# Substitutions in a nanobody against a putative pterin-4-alpha-carbinolamine dehydratase

Target, a putative bacterial pterin-4-alpha-carbinolamine dehydratase: MAPSPLSPAEVESRLAGLDGWSLVEGKLHRELGFADFNEAFGFMARAALAAERLDHHPDWSNSWNTVTVDIVSHAAGGVTETCFALATRMSELAGGASARP

Starting nanobody: QVQLVESGGGLVQAGGSLRLSCAASGATDSIQLMTWFRQAPGKEREFVAAVRYKDDKTTYLPSVKGRFTISRDNAKNTVYLQMSSLKPEDTAVYYCGGYALIDSGLSLYKDYWGQGTQVTVSS

A model of the two together, with the target as the first chain:
Amino acid sequence: MAPSPLSPAEVESRLAGLDGWSLVEGKLHRELGFADFNEAFGFMARAALAAERLDHHPDWSNSWNTVTVDIVSHAAGGVTETCFALATRMSELAGGASARP
Amino acid sequence: QVQLVESGGGLVQAGGSLRLSCAASGATDSIQLMTWFRQAPGKEREFVAAVRYKDDKTTYLPSVKGRFTISRDNAKNTVYLQMSSLKPEDTAVYYCGGYALIDSGLSLYKDYWGQGTQVTVSS
């Protein structure tokens, strides 16, 4: 059973509680900059473990010290609680890895 | 478990002011964000304002920015919405919402809602 997507009002409320994330083309979007490749890749490795635990995976890429992230639930047709759980966990991990806003 | 109770609604003439209050009780230490929403008859619920607890960052619906101010009193576990320069289009039921952490391991959160308080702005 696919979870229900959050309403626009609910999405706005949750985004008010997160730094660096925005809604872009219906997806949670963030571009994270790190000091170097080691920090960016280390972040991605930890974030991948969190994504696997949630069974929800981002559409993301890495270029040198930059990680670009988009999160949506295709099954739900929108942004869900689980999307925000992943985004929140990634923010926590990025803060510990000295990511720039 | 968090409980939210709104008060302060009423009838006011256009250009007037009202202050809404939202008292939180229960597991209030888990609250990360408090919000105000509104819903006019026949419309979807609309985000109005939020205050983030960790640093008091505020966010507003563009149409109310400069007219509404969200604030909180930690000692009383209460959040306020000061509404000024009210317009008939601000007429709605106003709801207080709380966004609380329920599982730190998975970073899972839950919304809590109050019962709502009616604000009616006459022309």

The site was mostly helical. Binder Phe37 and Phe47 covered the target stretch from Ala9 to Ala16, while binder Arg52 and Lys57 paired with Asp19 in the adjoining loop. CDR3 reached target Arg14, Arg53, Leu54, Thr88 and Glu92.

All structures and binding changes here were computed, with nothing measured at the bench. Numbering is sequential along each chain, rather than by an antibody scheme. Every substitution was in the binder, and each mutant was built on the baseline, the best design up to that point.

## Thr35Ser, Ser107Gly, Leu108Ile

For Thr35Ser, Ser107Gly and Leu108Ile, predicted binding fell. No reliable pose emerged. Ser107 had packed on target Thr88 and hydrogen-bonded to Glu92, which a glycine side chain cannot do. That loss may have mattered, though the other positions also grazed the target.

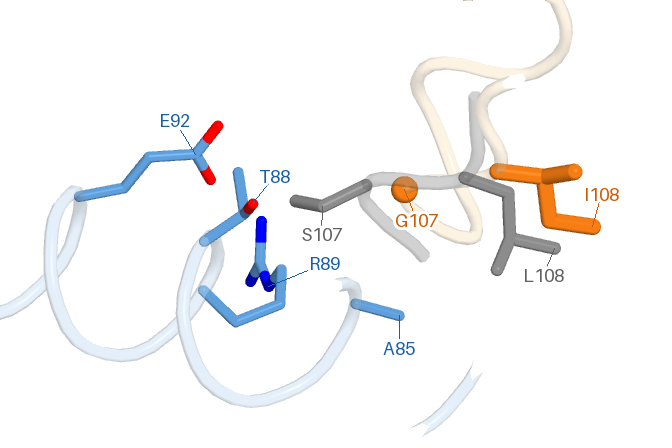
Ser107Gly and Leu108Ile near target Ala85, Thr88 and Glu92, with old side chains gray, new ones orange and target residues blue. Throughout, dashed lines are the polar contacts of just the one model drawn; the discussion ignores those that don't recur across predictions.

## Lys54Arg, Tyr99Glu, Gly105Asp

With Lys54Arg, Tyr99Glu and Gly105Asp, the nanobody was a stronger predicted binder and became the baseline. Arg54 in CDR2 formed a salt bridge to target Asp19, where lysine had made no steady contact. Tyr99 in CDR3 had packed on and hydrogen-bonded to target Arg14; Glu99 made a salt bridge there and a hydrogen bond to Ser13.

Binder Thr35 also gained a bond to Ser13. The charge pairing plausibly outweighed the losses, which included position 105's backbone bond to target Arg53 and Ser107's bond to target Glu92.

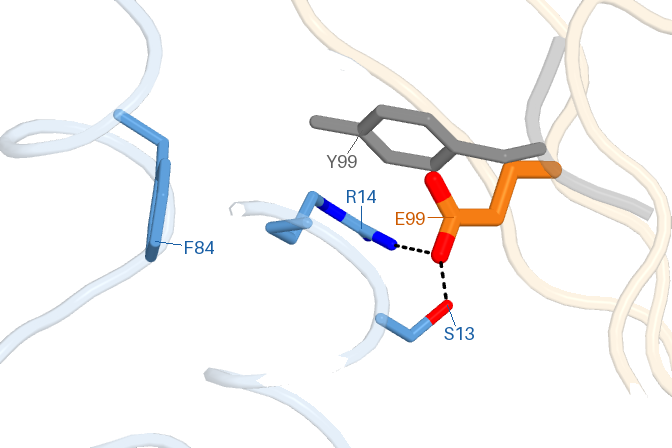
Tyr99Glu beside target Ser13, Arg14 and Phe84.

## Arg52Gln, Leu108Pro, Asp111Phe

The model indicated severely impaired binding for Arg52Gln, Leu108Pro and Asp111Phe. It could not place this mutant with confidence. The substitutions removed the charges pairing Arg52 with target Asp19 and Asp111 with target Arg14, and proline may also have distorted CDR3.

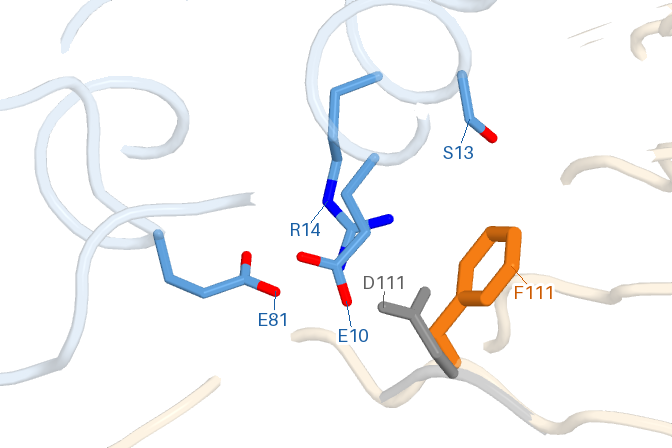
Asp111Phe laid onto the earlier pose, near target Glu10, Arg14 and Glu81.

## Arg52His

Arg52His was predicted to be a major step back from the baseline. Arg52 had packed on target Gly17, hydrogen-bonded to its backbone and paired with Asp19. Histidine is shorter and mostly neutral, so it probably could not do those jobs, and the pose became uncertain.

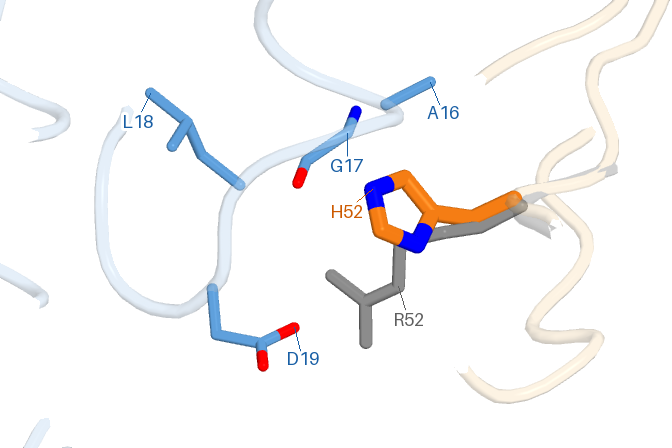
Arg52His laid onto the earlier pose, near target Gly17 and Asp19.

## Leu33Phe

Carrying Leu33Phe, the modelled complex appeared far less stable. Leu33 in CDR1 had rested against target Ala16. With no dependable pose to inspect, my guess is that the ring was too bulky so close to the helix.

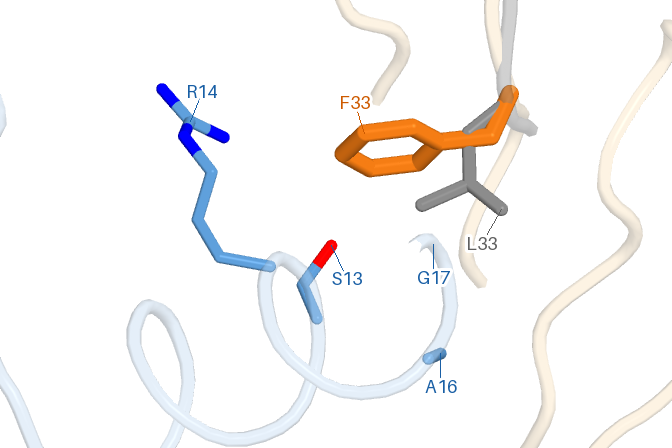
Leu33Phe laid onto the earlier pose, near target Ala16 and Gly17.

## Glu99Tyr

The Glu99Tyr mutant's affinity was estimated to be far below the baseline's. This reversion removed the charge facing target Arg14 and left no convincing pose. Tyrosine had been accommodated in the starting design, so the result argued for glutamate specifically in this newer background.

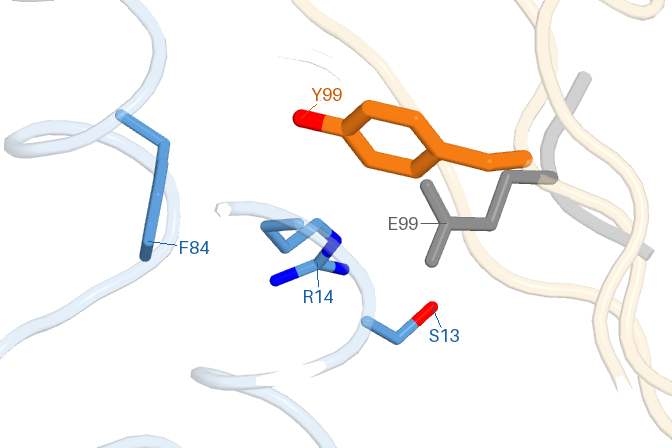
Glu99Tyr beside target Ser13, Arg14 and Phe84.

## Arg54Ser, Glu99Tyr, Ala100Val

For Arg54Ser, Glu99Tyr and Ala100Val, the model expected binding to drop sharply. The pose was again unresolved. Serine could not keep Arg54's salt bridge to target Asp19, and Ala100 had made no steady contact. Since Glu99Tyr alone had fared similarly, little could be learned about either.

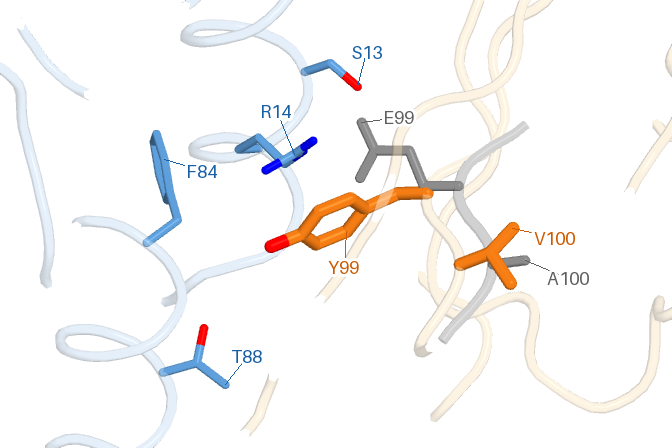
Glu99Tyr and Ala100Val near target Arg14, Phe84 and Thr88.

## Arg52Thr, Leu106Val, Asp111Phe

Arg52Thr, Leu106Val and Asp111Phe gave a much weaker predicted binder. Positions 52 and 111 lost the charges facing target Asp19 and Arg14, and valine shortened the side chain that had packed on target Leu54. Any of these could explain the lack of a settled pose.

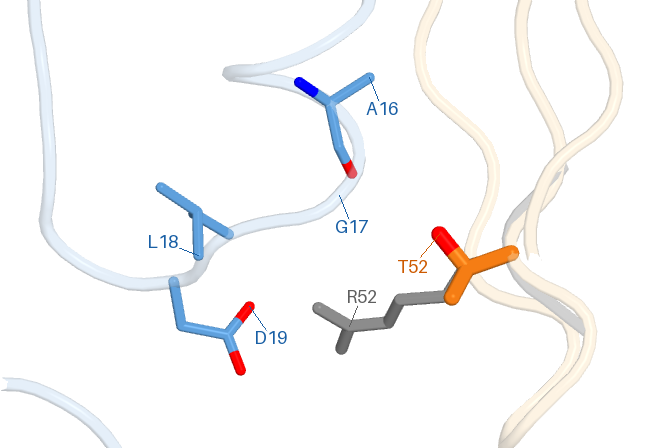
Arg52Thr laid onto the earlier pose, near target Gly17 and Asp19.

## Leu33Tyr, Arg52Gln, Leu106Ile

Modelled binding was badly impaired by Leu33Tyr, Arg52Gln and Leu106Ile. There was no trustworthy pose. An aromatic ring near target Ala16 and a neutral residue facing Asp19 both echoed earlier setbacks, obscuring whether isoleucine suited target Leu54.

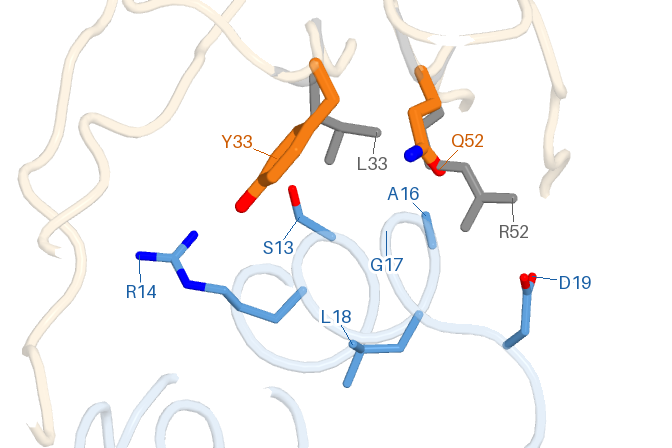
Arg52Gln and Leu33Tyr laid onto the earlier pose, near target Ala16, Gly17 and Asp19.

## Asp111Glu

Asp111Glu was predicted to match the baseline and was not kept. Asp111 had paired with target Arg14 while sitting near the like charges of Glu10 and Glu81. Glutamate lost the salt bridge but was no longer close to Glu81, and binder Tyr109 gained packing on Arg14. These effects may have cancelled.

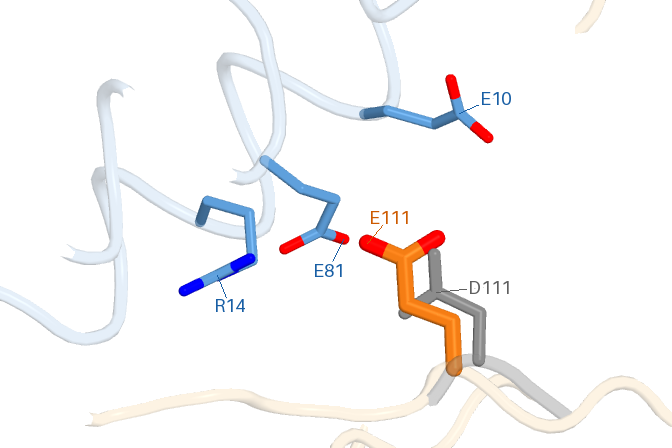
Asp111Glu among target Glu10, Arg14 and Glu81.

## Tyr109Ser

With Tyr109Ser, the computed complex looked more stable, making this the new baseline. Tyrosine had only brushed target Arg14 and Glu81, whereas Ser109 hydrogen-bonded to Arg14 through its backbone. Binder Thr35, Leu108 and Trp113 gained packing on target Ser13, Ala85 and Glu10 respectively, although Glu99 lost its bond to Ser13. Removing the ring probably let the surfaces settle closer.

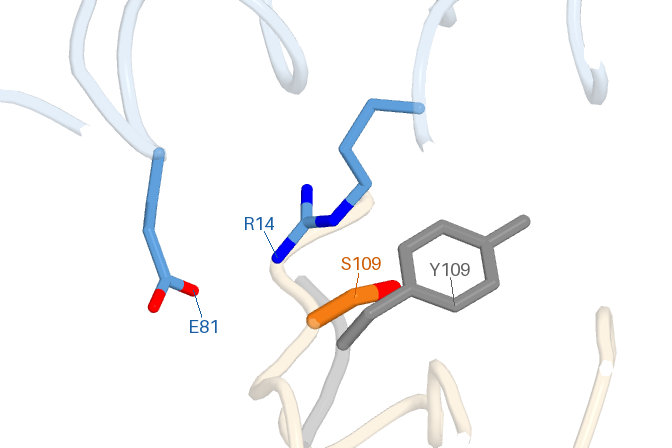
Tyr109Ser beside target Arg14 and Glu81.

## Thr59Trp, Leu106Tyr, Leu108Thr

Estimated affinity with Thr59Trp, Leu106Tyr and Leu108Thr was much lower. The original residues had packed on target Ala16, Leu54 and Ala85 respectively. Crowding by the rings or a poorer hydrophobic fit at 108 could explain why no clear pose remained.

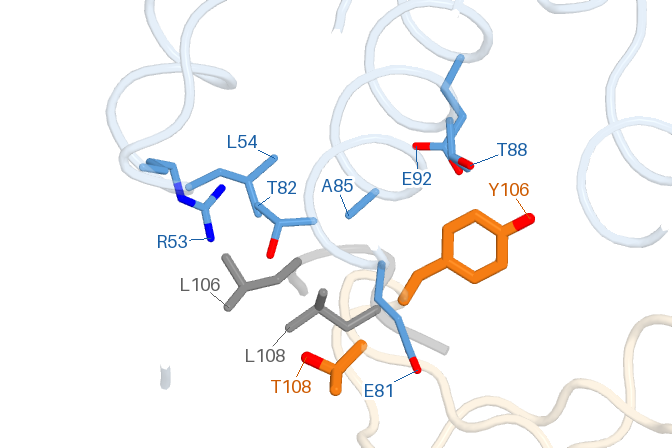
Leu106Tyr and Leu108Thr laid onto the earlier pose, near target Leu54, Glu81 and Ala85.

## Ser104Pro

For Ser104Pro, the model expected binding to hold, and the baseline stayed. Neither residue touched the target consistently, so this part of CDR3 seemed to tolerate proline without benefiting.

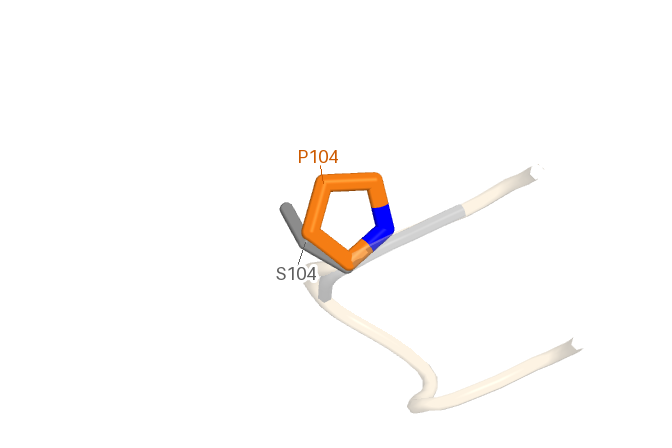
Ser104Pro, with no target residue close enough to draw.

## Leu33Ser, Arg52Lys, Leu108Ile

Leu33Ser, Arg52Lys and Leu108Ile made a far weaker predicted binder. Its placement was uncertain. Lysine kept the charge facing target Asp19 but lacked the guanidinium group that can bond in several directions. The leucines had packed on target Gly17 and Ala85, however, so lysine could not be singled out.

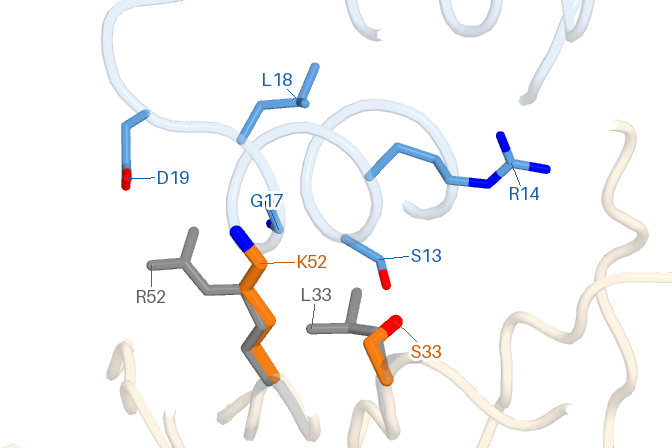
Arg52Lys and Leu33Ser laid onto the earlier pose, near target Gly17 and Asp19.

## Ser30Asn, Ser104Pro, Ser107Thr

The model indicated improved binding for Ser30Asn, Ser104Pro and Ser107Thr, and all were carried forward. Thr107 kept serine's packing on target Thr88 and Arg89 and added a hydrogen bond to the backbone of Ala85. The backbones of Pro104 and Asp105 now bonded to target Arg89, while position 30 still made no steady contact.

Proline alone had been neutral. Threonine may have helped seat the loop, but its contribution was not isolated.

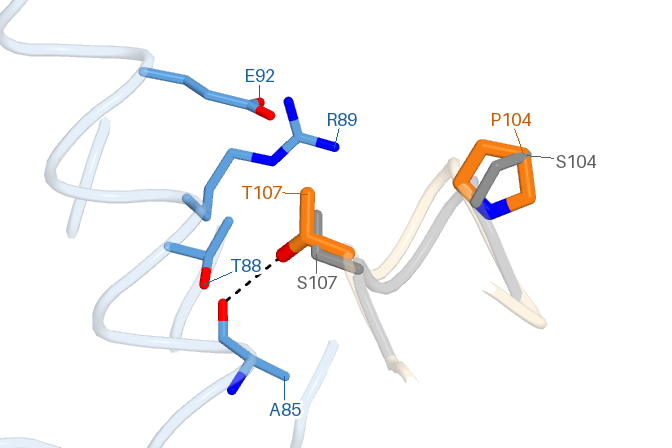
Ser107Thr and Ser104Pro near target Ala85, Thr88 and Arg89.

## Arg54Met, Asp105Ser, Thr107Ser

Arg54Met, Asp105Ser and Thr107Ser were predicted to fall short of the baseline. Met54 lost the salt bridge to target Asp19, and positions 104 and 105 lost their backbone bonds to Arg89. Ser107 bonded to target Glu92 instead of Ala85, which apparently did not compensate.

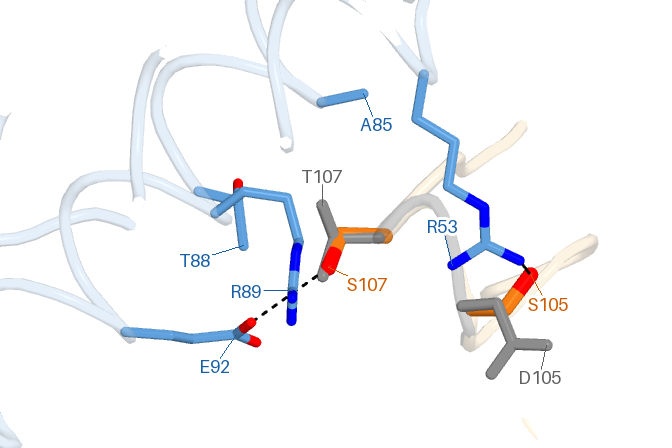
Thr107Ser and Asp105Ser near target Ala85, Arg89 and Glu92.

## Leu33Val, Leu106Trp, Leu108Ser

Carrying Leu33Val, Leu106Trp and Leu108Ser, the predicted complex appeared much less stable. Val33 only skimmed target Gly17, Trp106 left Arg53 and Leu54 for Thr88, and Ser108 lost the packing on Glu81 and Ala85. Binder Phe47 and Thr59 also stopped packing on target Ala16, and Pro104 lost its bond to Arg89, suggesting a broadly loosened interface.

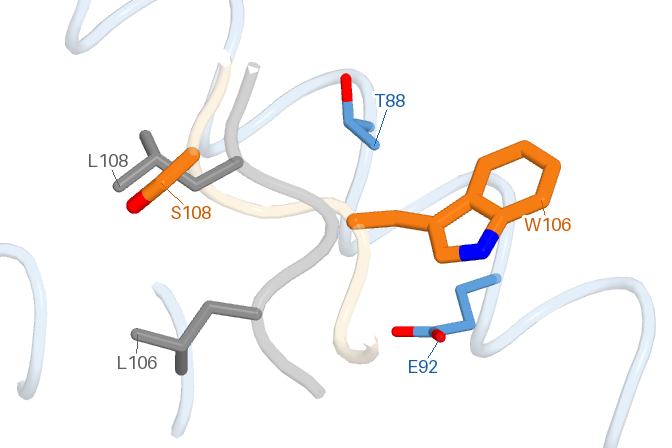
Leu106Trp and Leu108Ser near target Thr88 and Glu92, with the old binder laid onto the new pose.

## Arg52Lys, Glu99Asp, Leu106Arg

With Arg52Lys, Glu99Asp and Leu106Arg, estimated affinity was far lower. No firm pose was found. Lys52 and Asp99 kept their charges but may have lacked the geometry to engage target Asp19 and Arg14. Arg106 also put a positive charge where leucine had packed on target Arg53 and Leu54.

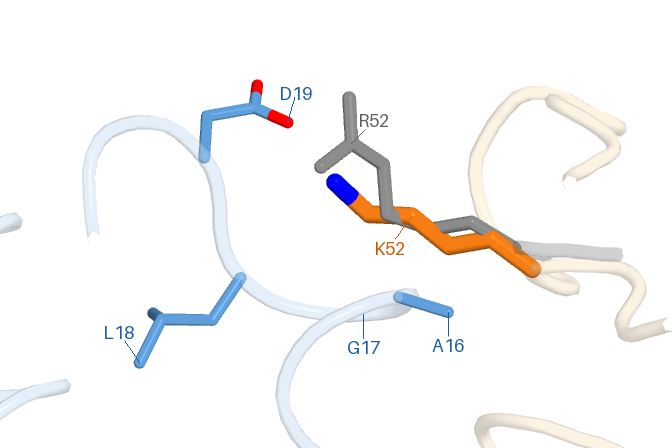
Arg52Lys near target Gly17 and Asp19.

## What the target wants from a binder

The best design carried Ser30Asn, Lys54Arg, Tyr99Glu, Ser104Pro, Gly105Asp, Ser107Thr and Tyr109Ser. Its predicted binding was far better than that of the start, with moderate confidence in the interface.

Final sequence: QVQLVESGGGLVQAGGSLRLSCAASGATDNIQLMTWFRQAPGKEREFVAAVRYRDDKTTYLPSVKGRFTISRDNAKNTVYLQMSSLKPEDTAVYYCGGEALIDPDLTLSKDYWGQGTQVTVSS

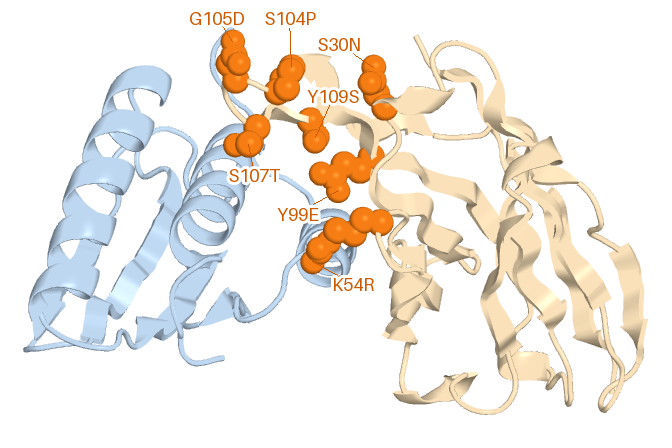
The whole final complex, with the target pale blue, the binder pale orange and side chains that differ from the start as orange spheres.

The predictions favored complementary charges: binder Arg52, Arg54 and Lys57 around target Asp19, and Glu99 facing target Arg14. Single substitutions supported Arg52 and Glu99 most directly, while position 111 accepted either acid.

They also favored a small residue at binder position 109 and, on evidence from combined substitutions, Thr107 within a loop whose backbone reached target Arg89. Binder Phe37 and Phe47 covered the helix around target Ser13 but were never varied. Leucines at 33, 106 and 108 supplied packing on target Gly17, Leu54 and Ala85, though only position 33 was tested alone.

The changes to avoid, by these predictions, were replacing Arg52, giving up Glu99, and putting aromatic bulk at position 33. Large or charged residues at 106 also appeared only in mutants with much weaker predicted binding.